Interviewer: The target is a bacterial DUF1904 domain-containing protein: MPHLRFRAVPLDTLQQLSGPLLVDLCELTGGKPEFVTMERVESCWIRNGEPEAGFPFVELHWFARPQEMQDAAARLITRHLKQLLGDQTYVVVQVIPMVKSAYYSNGEHY

The starting antibody Fv is: VH: QVQLVQSGAEVKKPGASVKVSCKASGYTYTSYYLNWMRQAPGQGLEWMGWITFFYGNKKYADKFQGRVTFTLDTSISTAYMELSRLRSDDTAVYYCAREHHYYLALAYWGQGTLVTVSS VL: DVVMTQSPLSLPVTLGQPASISCRSSQSLLSSNSFNDFHWYLQKPGQSPQLLIYKVSKRDSGVPDRFSGSGSGTDFTLKISRVEAEDVGVYYCMQAAQSPPTFGQGTKLEIK

The two are predicted to dock like this:
């Protein structure tokens, strides 16, 4: 049940990325595409009291995987964003492991 | 079962161009780098650059900038490397290689394409 | 560019004996990232290179456990505990921690 939240990523960039990234993530994890979700999160970045543009900041929420797969997923998300926004783009991926018994769908947990 | 199949050997004159193909099968994902290397007779491996399938991003090694072009035909999952203004020291086996989706090392290699440049 | 220097360049070995190949980078690879983008390849006679060891020390699928990799920073080593006839070929180290990726000049392993 991977869920991706994107901050400071243009909507048109996310629209272009969402299909290709889904394919690559499913190949990496062996998971089904209908279980992957993505959203754009509106954000206002502040530095020294002033608004700033920020940089792509991605949260990957998923049930915990081995470190090697987590590294590969973070690297993959970063590559998709750099390929669309430019190689110099600073990208952060924060992996947030979910606990199965705390994840409810239609009132039932894992 | 990722496989990379390259086009056959070529003999060229100095000043000509060569276009080597690399057909990929057994995968559908596109952000992983398809790398090009060459190996002159009796020499080591030299990186030439990479291309990606989905977005068509490219990077050329500085040594080849201005002489090498990477292109794609995504409809047949094929990448091309074209090297222009050939010199005798461009005689080499040219390889395409794709990184593994987990550890990103070059896990999948084409069989190589010998390009001979002779006067 | 990061220069990768292999030693020795020629390595004659008696069957069943150990072998060791060293690779030194001109710059530390430690500060690049946590991904340890240093790999070893074997090119058997008449064949394309094949991945042997990835991320310094991890064997690729199907690689026998007599192969081991180690190292960090600037100094990396490939060891073969007991050389077999099928181990003949040219061994290359490669770094991909810094752009452009670069290869060592190769170590030719032969049975004497």
């Amino acid at each position: 049940m991977p869920h991706l939240r994107f901050r400071a990523v243009p909507l048109d960039t996310l629209q272009q990325l969402s299909g290709p990234l889904l394919v690559d993530l499913c190949e990496l994890t062996g998971g089904k595409p209908e279980f992957v979700t993505m959203e754009r999160v509106e954000s206002c970045w502040i530095r020294n009291g002033e608004p700033e543009a920020g940089f792509p900041f991605v949260e990957l929420h998923w049930f915990a995987r081995p470190q090697e797969m987590q590294d590969a997923a973070a690297r993959l998300i970063t590559r998709h964003l750099k390929q669309l926004l430019g190689d110099q783009t600073y990208v952060v991926v924060q992996v947030i492991p979910m606990v199965k018994s705390a994840y409810y769908s239609n009132g039932e947990h894992y | 079962q990722v496989q990379l199949v390259q086009s056959g050997a070529e003999v060229k004159k100095p000043g000509a161009s060569v276009k080597v193909s690399c057909k990929a099968s057994g995968y559908t994902y596109t952000s992983y780098y398809l790398n090009w290397m060459r190996q002159a007779p009796g020499q080591g491996l030299e990186w030439m650059g990479w291309i990606t399938f989905f977005y068509g991003n490219k990077k050329y090694a500085d040594k080849f900038q201005g002489r090498v072009t990477f292109t794609l035909d995504t409809s047949i999952s094929t990448a091309y490397m074209e090297l222009s203004r050939l010199r005798s020291d461009d005689t080499a086996v040219y390889y395409c290689a794709r990184e593994h989706h987990y550890y990103l090392a070059l896990a999948y290699w084409g069989q190589g394409t010998l390009v001979t440049v002779s006067s | 560019d990061v220069v990768m220097t292999q030693s020795p360049l020629s390595l004659p070995v008696t069957l069943g004996q150990p072998a060791s190949i060293s690779c030194r980078s001109s710059q530390s690879l430690l500060s690049s990232n946590s991904f340890n983008d240093f790999h070893w390849y074997l090119q058997k006679p008449g064949q394309s290179p094949q991945l042997l060891i990835y991320k310094v020390s991890k064997r690729d699928s199907g690689v026998p456990d007599r192969f081991s990799g180690s190292g960090s920073g600037t100094d990396f080593t490939l060891k073969i505990s007991r050389v077999e006839a099928e181990d003949v070929g040219v061994y290359y180290c490669m770094q991909a921690a810094q752009s452009p990726p670069t290869f060592g000049q190769g170590t030719k392993l032969e049975i004497k």

Designer: Every structure here is modeled, so each effect on binding is a prediction rather than a measurement.

Interviewer: Numbering each chain sequentially, the first trial is VH Y33N, in CDR-H1. Is this variant predicted to be worse at binding than the start?

Designer: Yes, worse. Asparagine trades an aromatic ring for a small amide, but neither design has a reliable position on the target, so contacts can't explain the decline. The start remains our baseline, the best design so far.

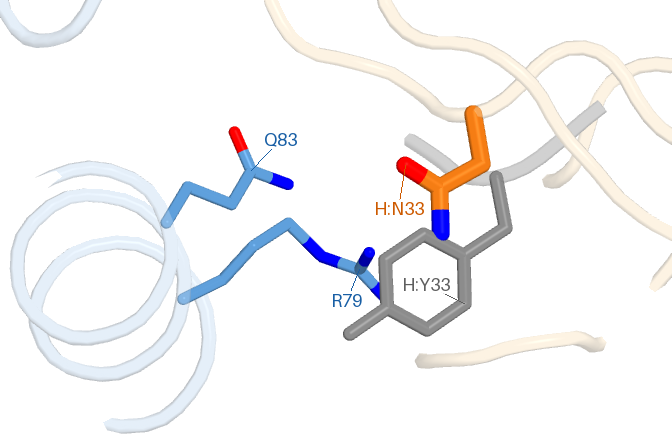
VH Y33N is shown with the old side chain in gray, the new one in orange, and target Arg79 and Gln83 in blue. Throughout, dashed lines are the polar contacts of just the one model drawn; the text counts only contacts that most of the models share.

Interviewer: Should I expect VH F54K, in CDR-H2, to boost binding?

Designer: No, expect a decline. A hydrophobic ring becomes a flexible, positively charged side chain, with no dependable pose to show what either meets.

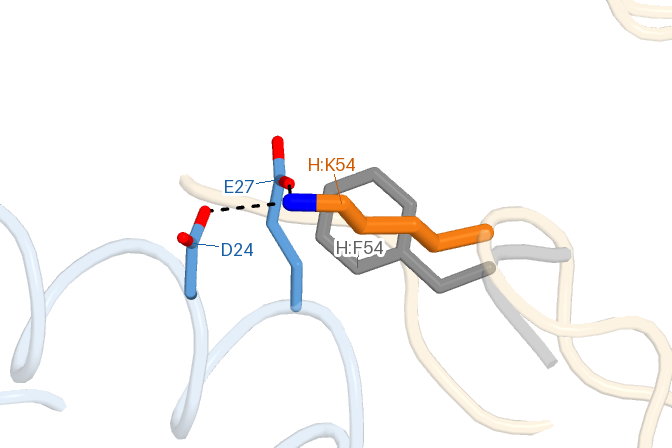
VH F54K is shown with target Asp24 and Glu27.

Interviewer: Could VH Y33S tighten the binder's modeled hold on the target?

Designer: No, it's predicted to weaken binding. The placement remains uncertain, though both small polar replacements fare worse than tyrosine, which may mean its ring is useful.

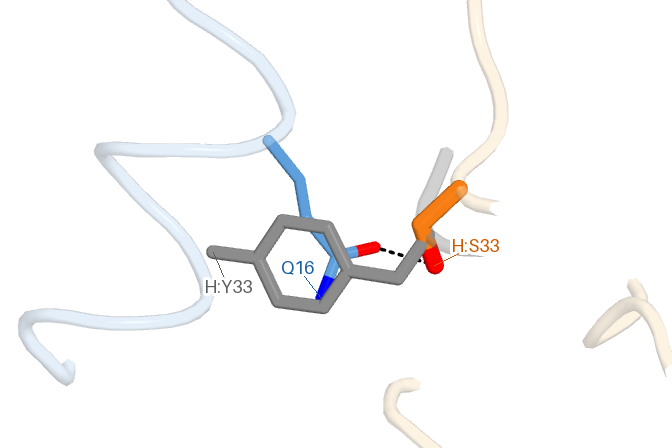
VH Y33S is shown with target Gln16.

Interviewer: Does VH S31R, in CDR-H1, reduce the predicted affinity?

Designer: Yes, it reduces it. Arginine adds bulk and charge, but without a trustworthy pose I can't say which matters.

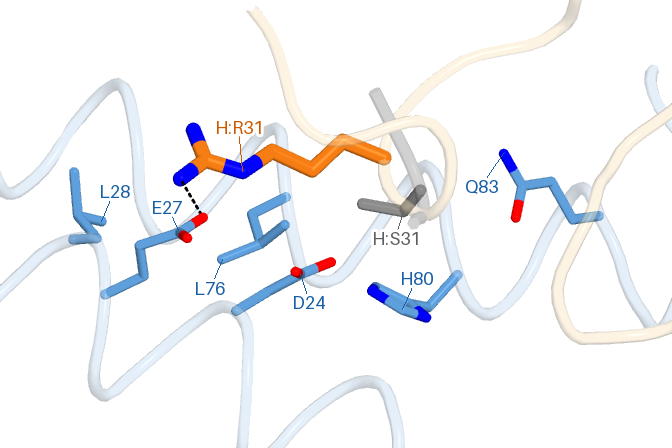
VH S31R is shown with target Asp24, Glu27, Leu28, Leu76, His80 and Gln83.

Interviewer: Is the VH Y55L variant, changed in CDR-H2, a stronger binder than the baseline?

Designer: No, it's predicted to be weaker. Leucine keeps hydrophobic character while giving up the ring and hydroxyl. Its contacts are unresolved.

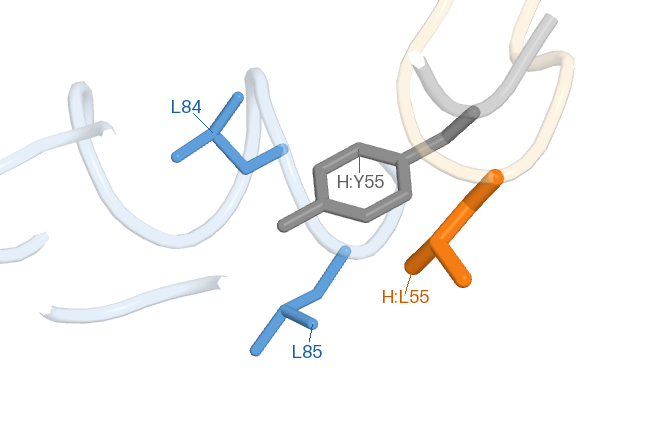
VH Y55L is shown with target Leu84 and Leu85.

Interviewer: Back in CDR-H1, is VH Y29S worse at binding than the baseline?

Designer: Yes, the prediction is worse. Serine keeps a hydroxyl on a much shorter side chain, and the model is too uncertain to supply a reason.

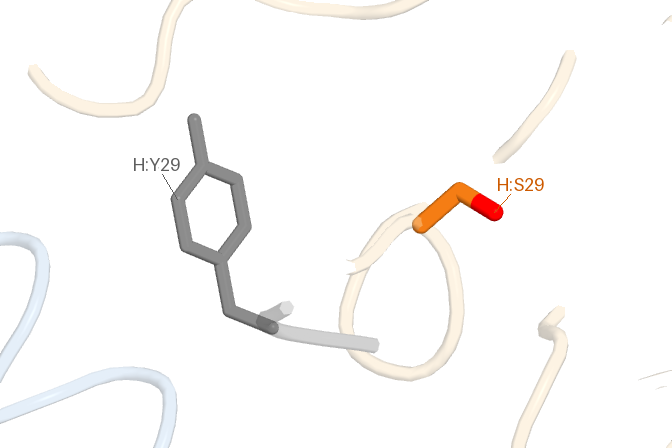
VH Y29S is shown with no target residue near enough to draw.

Interviewer: Should I expect VH Y29R/F54M/Y55M to boost binding?

Designer: No, expect a decline. Three aromatic rings go at once and no clear pose emerges, so I can't single out a replacement. The baseline is still the start.

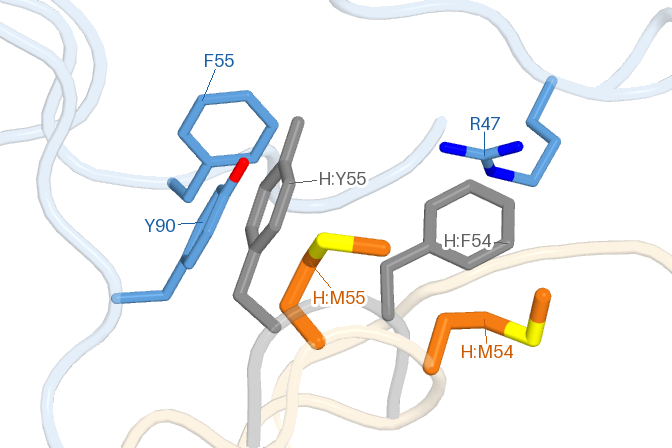
VH F54M/Y55M is shown with target Arg47, Phe55 and Tyr90.

Interviewer: Could VH Y102L, in CDR-H3, strengthen binding?

Designer: Yes, it's expected to boost binding, and it becomes the baseline. The binder now takes a well-defined pose, with VH Leu102 against target Leu28, Glu68 and Met69, all in helices. A compact hydrophobic side chain probably fits this partly nonpolar patch better than the longer tyrosine with its polar tip.

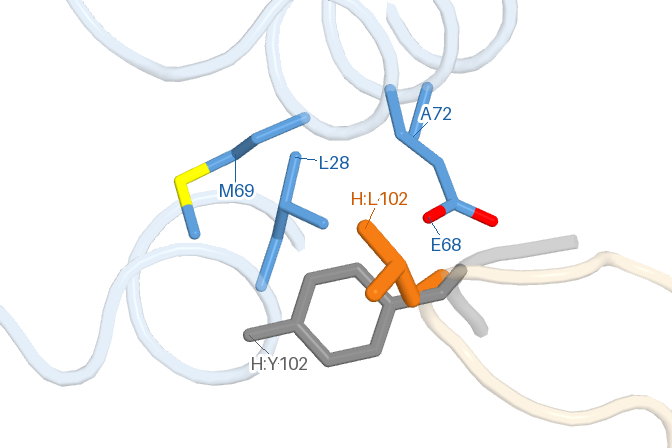
VH Y102L is shown with target Leu28, Glu68, Met69 and Ala72.

Interviewer: Next is VH Y33Q/F54M/E99S. What do the old residues touch?

Designer: VH Tyr33 lies against target Arg79, which also forms a salt bridge with VH Glu99 of CDR-H3. VH Phe54 rests on target Pro20.

Interviewer: Does the combination reduce affinity?

Designer: Yes, predicted affinity falls sharply, and the pose becomes unreliable. Removing both a ring and a countercharge from target Arg79 is a plausible cause, although the three effects can't be separated.

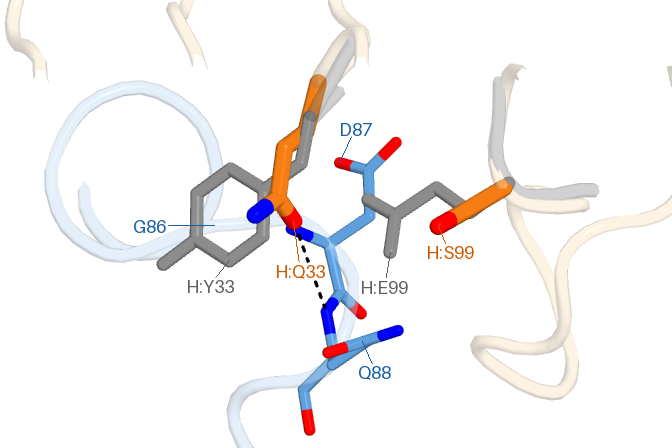
VH Y33Q/E99S is shown with target Gly86, Asp87 and Gln88.

Interviewer: VH L104F replaces a CDR-H3 leucine that contacts target Arg75. Is this variant a stronger binder than the baseline?

Designer: Yes, it's predicted to be far stronger, and it carries forward alongside VH Y102L. VH Phe104 spans target Ala72, Arg75, Leu76 and Arg79. Its broad ring probably covers that helix face more fully, including the nonpolar stems of the arginines.

Elsewhere, target Glu68 gains a salt bridge with VL Lys55 and loses a hydrogen bond with VL Tyr54. Target Asp24 loses its hydrogen bond with VH Thr30 and its packing with VH Tyr32.

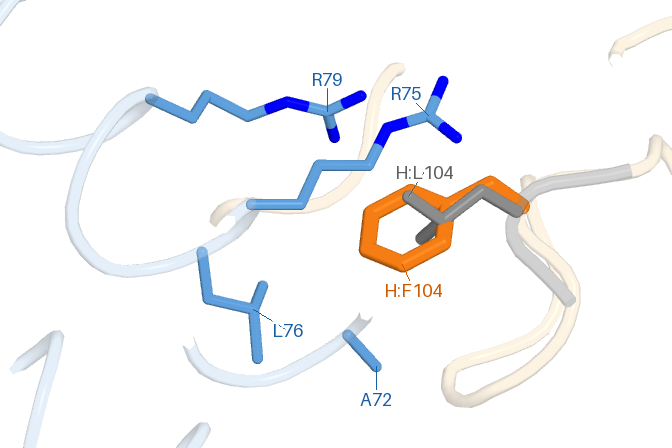
VH L104F is shown with target Ala72, Arg75, Leu76 and Arg79.

Interviewer: What about VH Y29H/Y33W together with the framework replacement VL Y54L?

Designer: In the baseline, VH Tyr29 grazes target Val23, VH Tyr33 leans on target Arg79, and VL Tyr54 only brushes target Glu68.

Interviewer: Is that variant worse at binding?

Designer: Yes, much worse by prediction, with no settled pose. Tryptophan may be too bulky beside target Arg79, but either of the other replacements could be responsible.

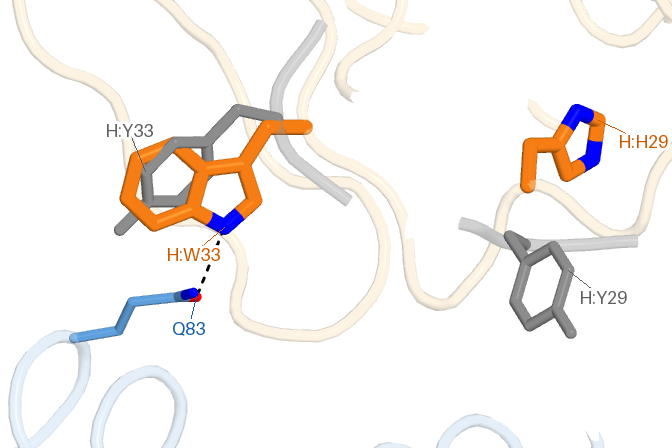
VH Y29H/Y33W is shown with target Gln83.

Interviewer: Which contacts are involved in VH Y55L/L102R/F104L?

Designer: VH Tyr55 sits against target Pro20, His80, Gln83 and Leu84, and hydrogen-bonds to that histidine. VH Leu102 covers the patch around target Met69, and VH Phe104 the one around target Leu76.

Interviewer: Should I expect a boost?

Designer: No, expect a steep decline. The binder can no longer be placed reliably. This undoes the favorable phenylalanine, removes the tyrosine's hydroxyl and puts a charge at a partly nonpolar patch, any of which may contribute.

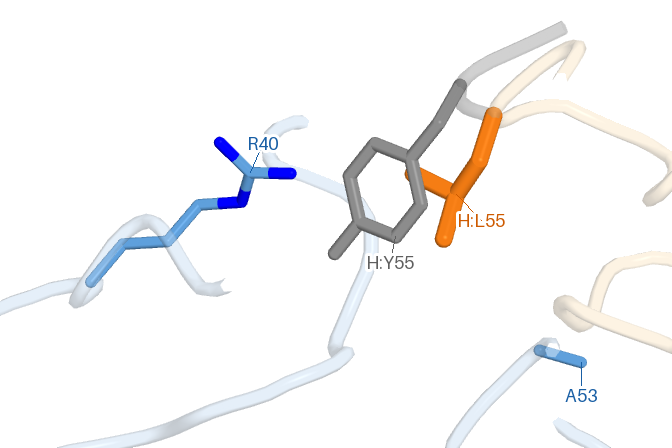
VH Y55L is shown with target Arg40 and Ala53.

Interviewer: VH T28D changes a CDR-H1 threonine in marginal contact with target Val23. Could it boost binding?

Designer: No, predicted binding drops severely, and the pose becomes uncertain. So faint a contact doesn't explain that. One possibility is that aspartate is repelled by target Asp24 and Glu27 on the same helix.

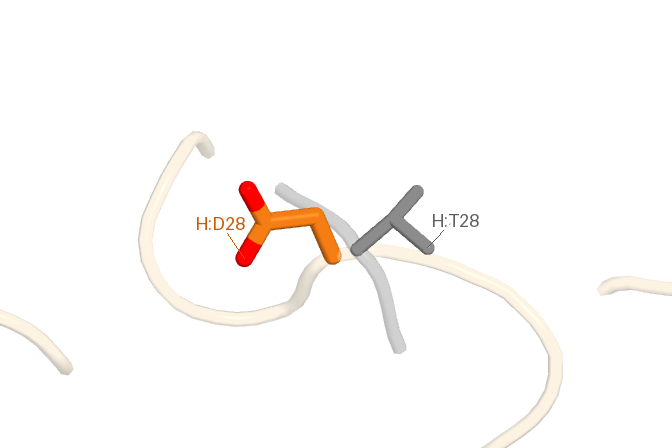
VH T28D is shown with no target residue near enough to draw.

Interviewer: VL Asp37, in CDR-L1, forms a salt bridge with target Arg75. Does VL D37W reduce affinity?

Designer: Yes, it greatly reduces the computed affinity. Tryptophan lies against the arginine but can't pair with its charge, and the binder shifts. VH Tyr29 picks up target Leu28 and Leu76, and VH Thr30 hydrogen-bonds to the backbone of target Pro20. Meanwhile, VH Tyr32 leaves target Leu76, and VH Leu102 leaves target Glu68 and Met69. The lost charge pair and disturbed packing probably outweigh the gains.

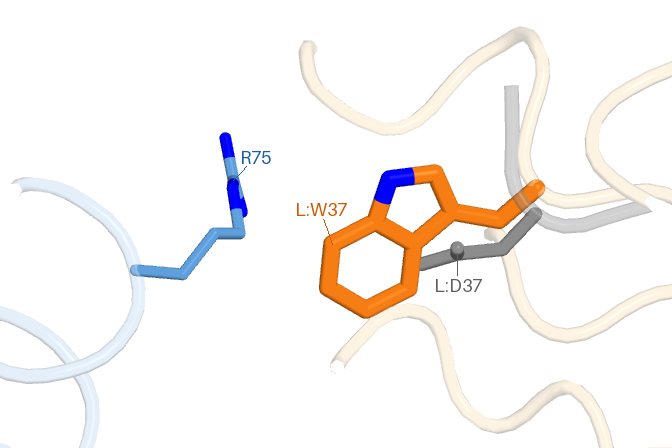
VL D37W is shown with target Arg75.

Interviewer: Now take VH Y32E/H101I with VL D37E. What is there beforehand?

Designer: VH Tyr32, in CDR-H1, contacts target Leu76, and VH His101, in CDR-H3, contacts target Leu28. VL Asp37 has its bridge to target Arg75.

Interviewer: Is this variant a stronger binder than the baseline?

Designer: Yes, it's predicted to be stronger, so all three replacements are kept. VH Ile101 nestles among target Asp24, Glu27, Leu28 and Leu76. VL Glu37 preserves the salt bridge, while VH Glu32 just skims target Arg79.

VH Tyr29 now meets target Leu76 and hydrogen-bonds to target Arg79, and VH Thr30 bonds to the backbone of target Pro20. VH Tyr55 loses that proline, and VL Lys55 loses its bridge to target Glu68. Isoleucine's fit against two leucines may drive the gain, but this trial doesn't isolate it.

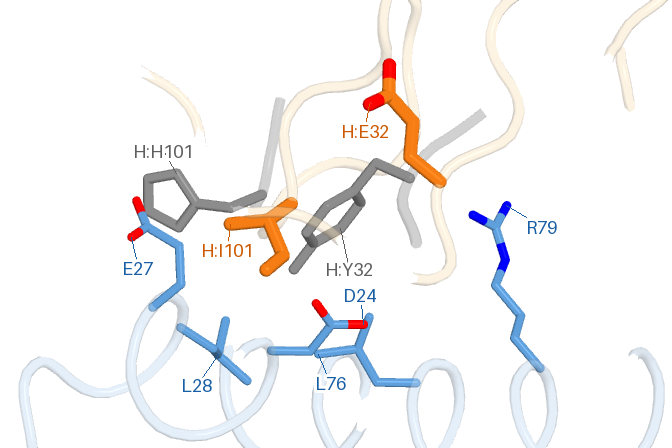
VH Y32E/H101I is shown with target Asp24, Glu27, Leu28, Leu76 and Arg79.

Interviewer: VH E32S replaces that glutamate at the edge of target Arg79. Is it worse at binding than the baseline?

Designer: No, the predictions are comparable, and the baseline keeps glutamate. Serine makes similarly faint contact with the arginine, suggesting that a negative charge adds little here.

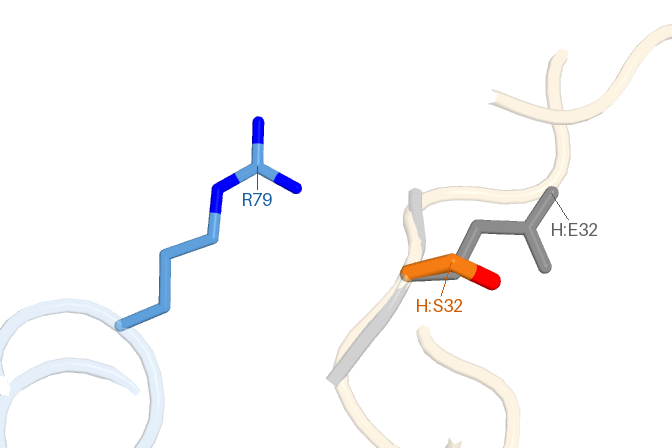
VH E32S is shown with target Arg79.

Interviewer: VH Tyr55 still contacts target His80, Gln83 and Leu84, with a hydrogen bond to the histidine. Should I expect VH Y55Q to boost binding?

Designer: No, expect a large decline, with no dependable pose. Glutamine can form hydrogen bonds but lacks the flat ring. Since leucine also fares worse in the starting design, this site probably favors tyrosine's combination of broad packing and a polar tip.

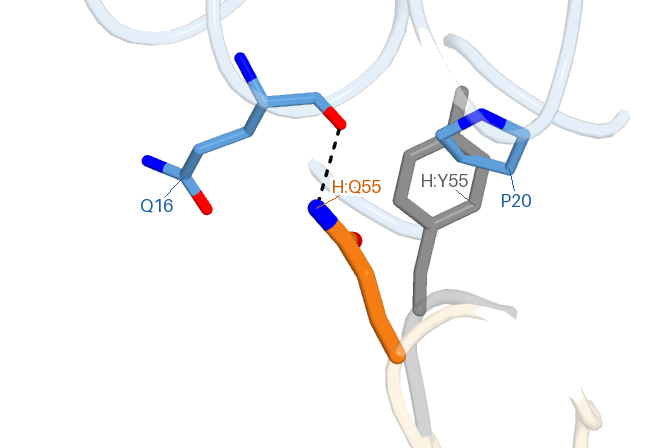
VH Y55Q is shown with target Gln16 and Pro20.

Interviewer: Which design comes out best overall?

Designer: The one carrying VH Y32E/H101I/Y102L/L104F and VL D37E. It has a confidently modeled interface and is predicted to bind far better than the start: VH: QVQLVQSGAEVKKPGASVKVSCKASGYTYTSEYLNWMRQAPGQGLEWMGWITFFYGNKKYADKFQGRVTFTLDTSISTAYMELSRLRSDDTAVYYCAREHILYFALAYWGQGTLVTVSS VL: DVVMTQSPLSLPVTLGQPASISCRSSQSLLSSNSFNEFHWYLQKPGQSPQLLIYKVSKRDSGVPDRFSGSGSGTDFTLKISRVEAEDVGVYYCMQAAQSPPTFGQGTKLEIK

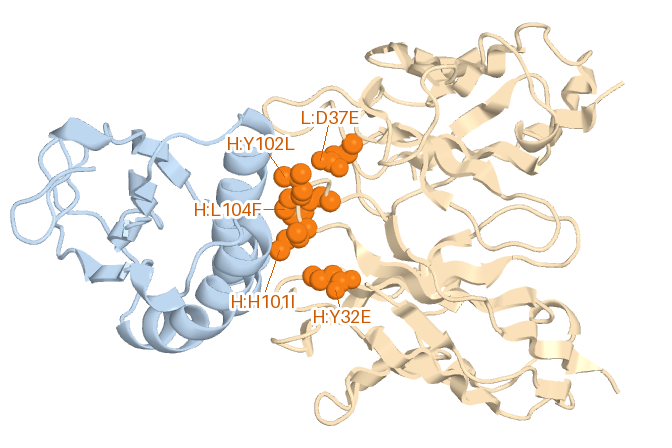
The final complex shows the target in pale blue and the binder in pale orange, with side chains that differ from the start as orange spheres.

Interviewer: What does this target want from a binder?

Designer: The predictions favor a hydrophobic CDR-H3 laid across its helices. The clearest evidence is for leucine at VH 102, against target Leu28 and Met69, and phenylalanine at VH 104, along the face from target Ala72 to Arg79. Isoleucine at VH 101 fits the pattern, though its support comes from a combined trial.

Around that core, they favor complementary charges: VH Glu99 for target Arg79, an acidic VL 37 for target Arg75, and VL Lys58 for target Glu68. They also favor keeping the aromatic rim, with VH Tyr29 and Tyr33 at target Arg79, VH Phe54 at target Pro20, and especially VH Tyr55 at target His80.

Small, neutral polar residues appear to suit the acidic helix. In the final model, VH Thr28 hydrogen-bonds to target Glu27, and VH Thr30 and Ser31 to target Asp24. VH 32 accepts either glutamate or serine.

The predictions argue against aspartate at VH 28, arginine at VH 31, removing the rim's rings, or trading the VL 37 salt bridge for aromatic bulk.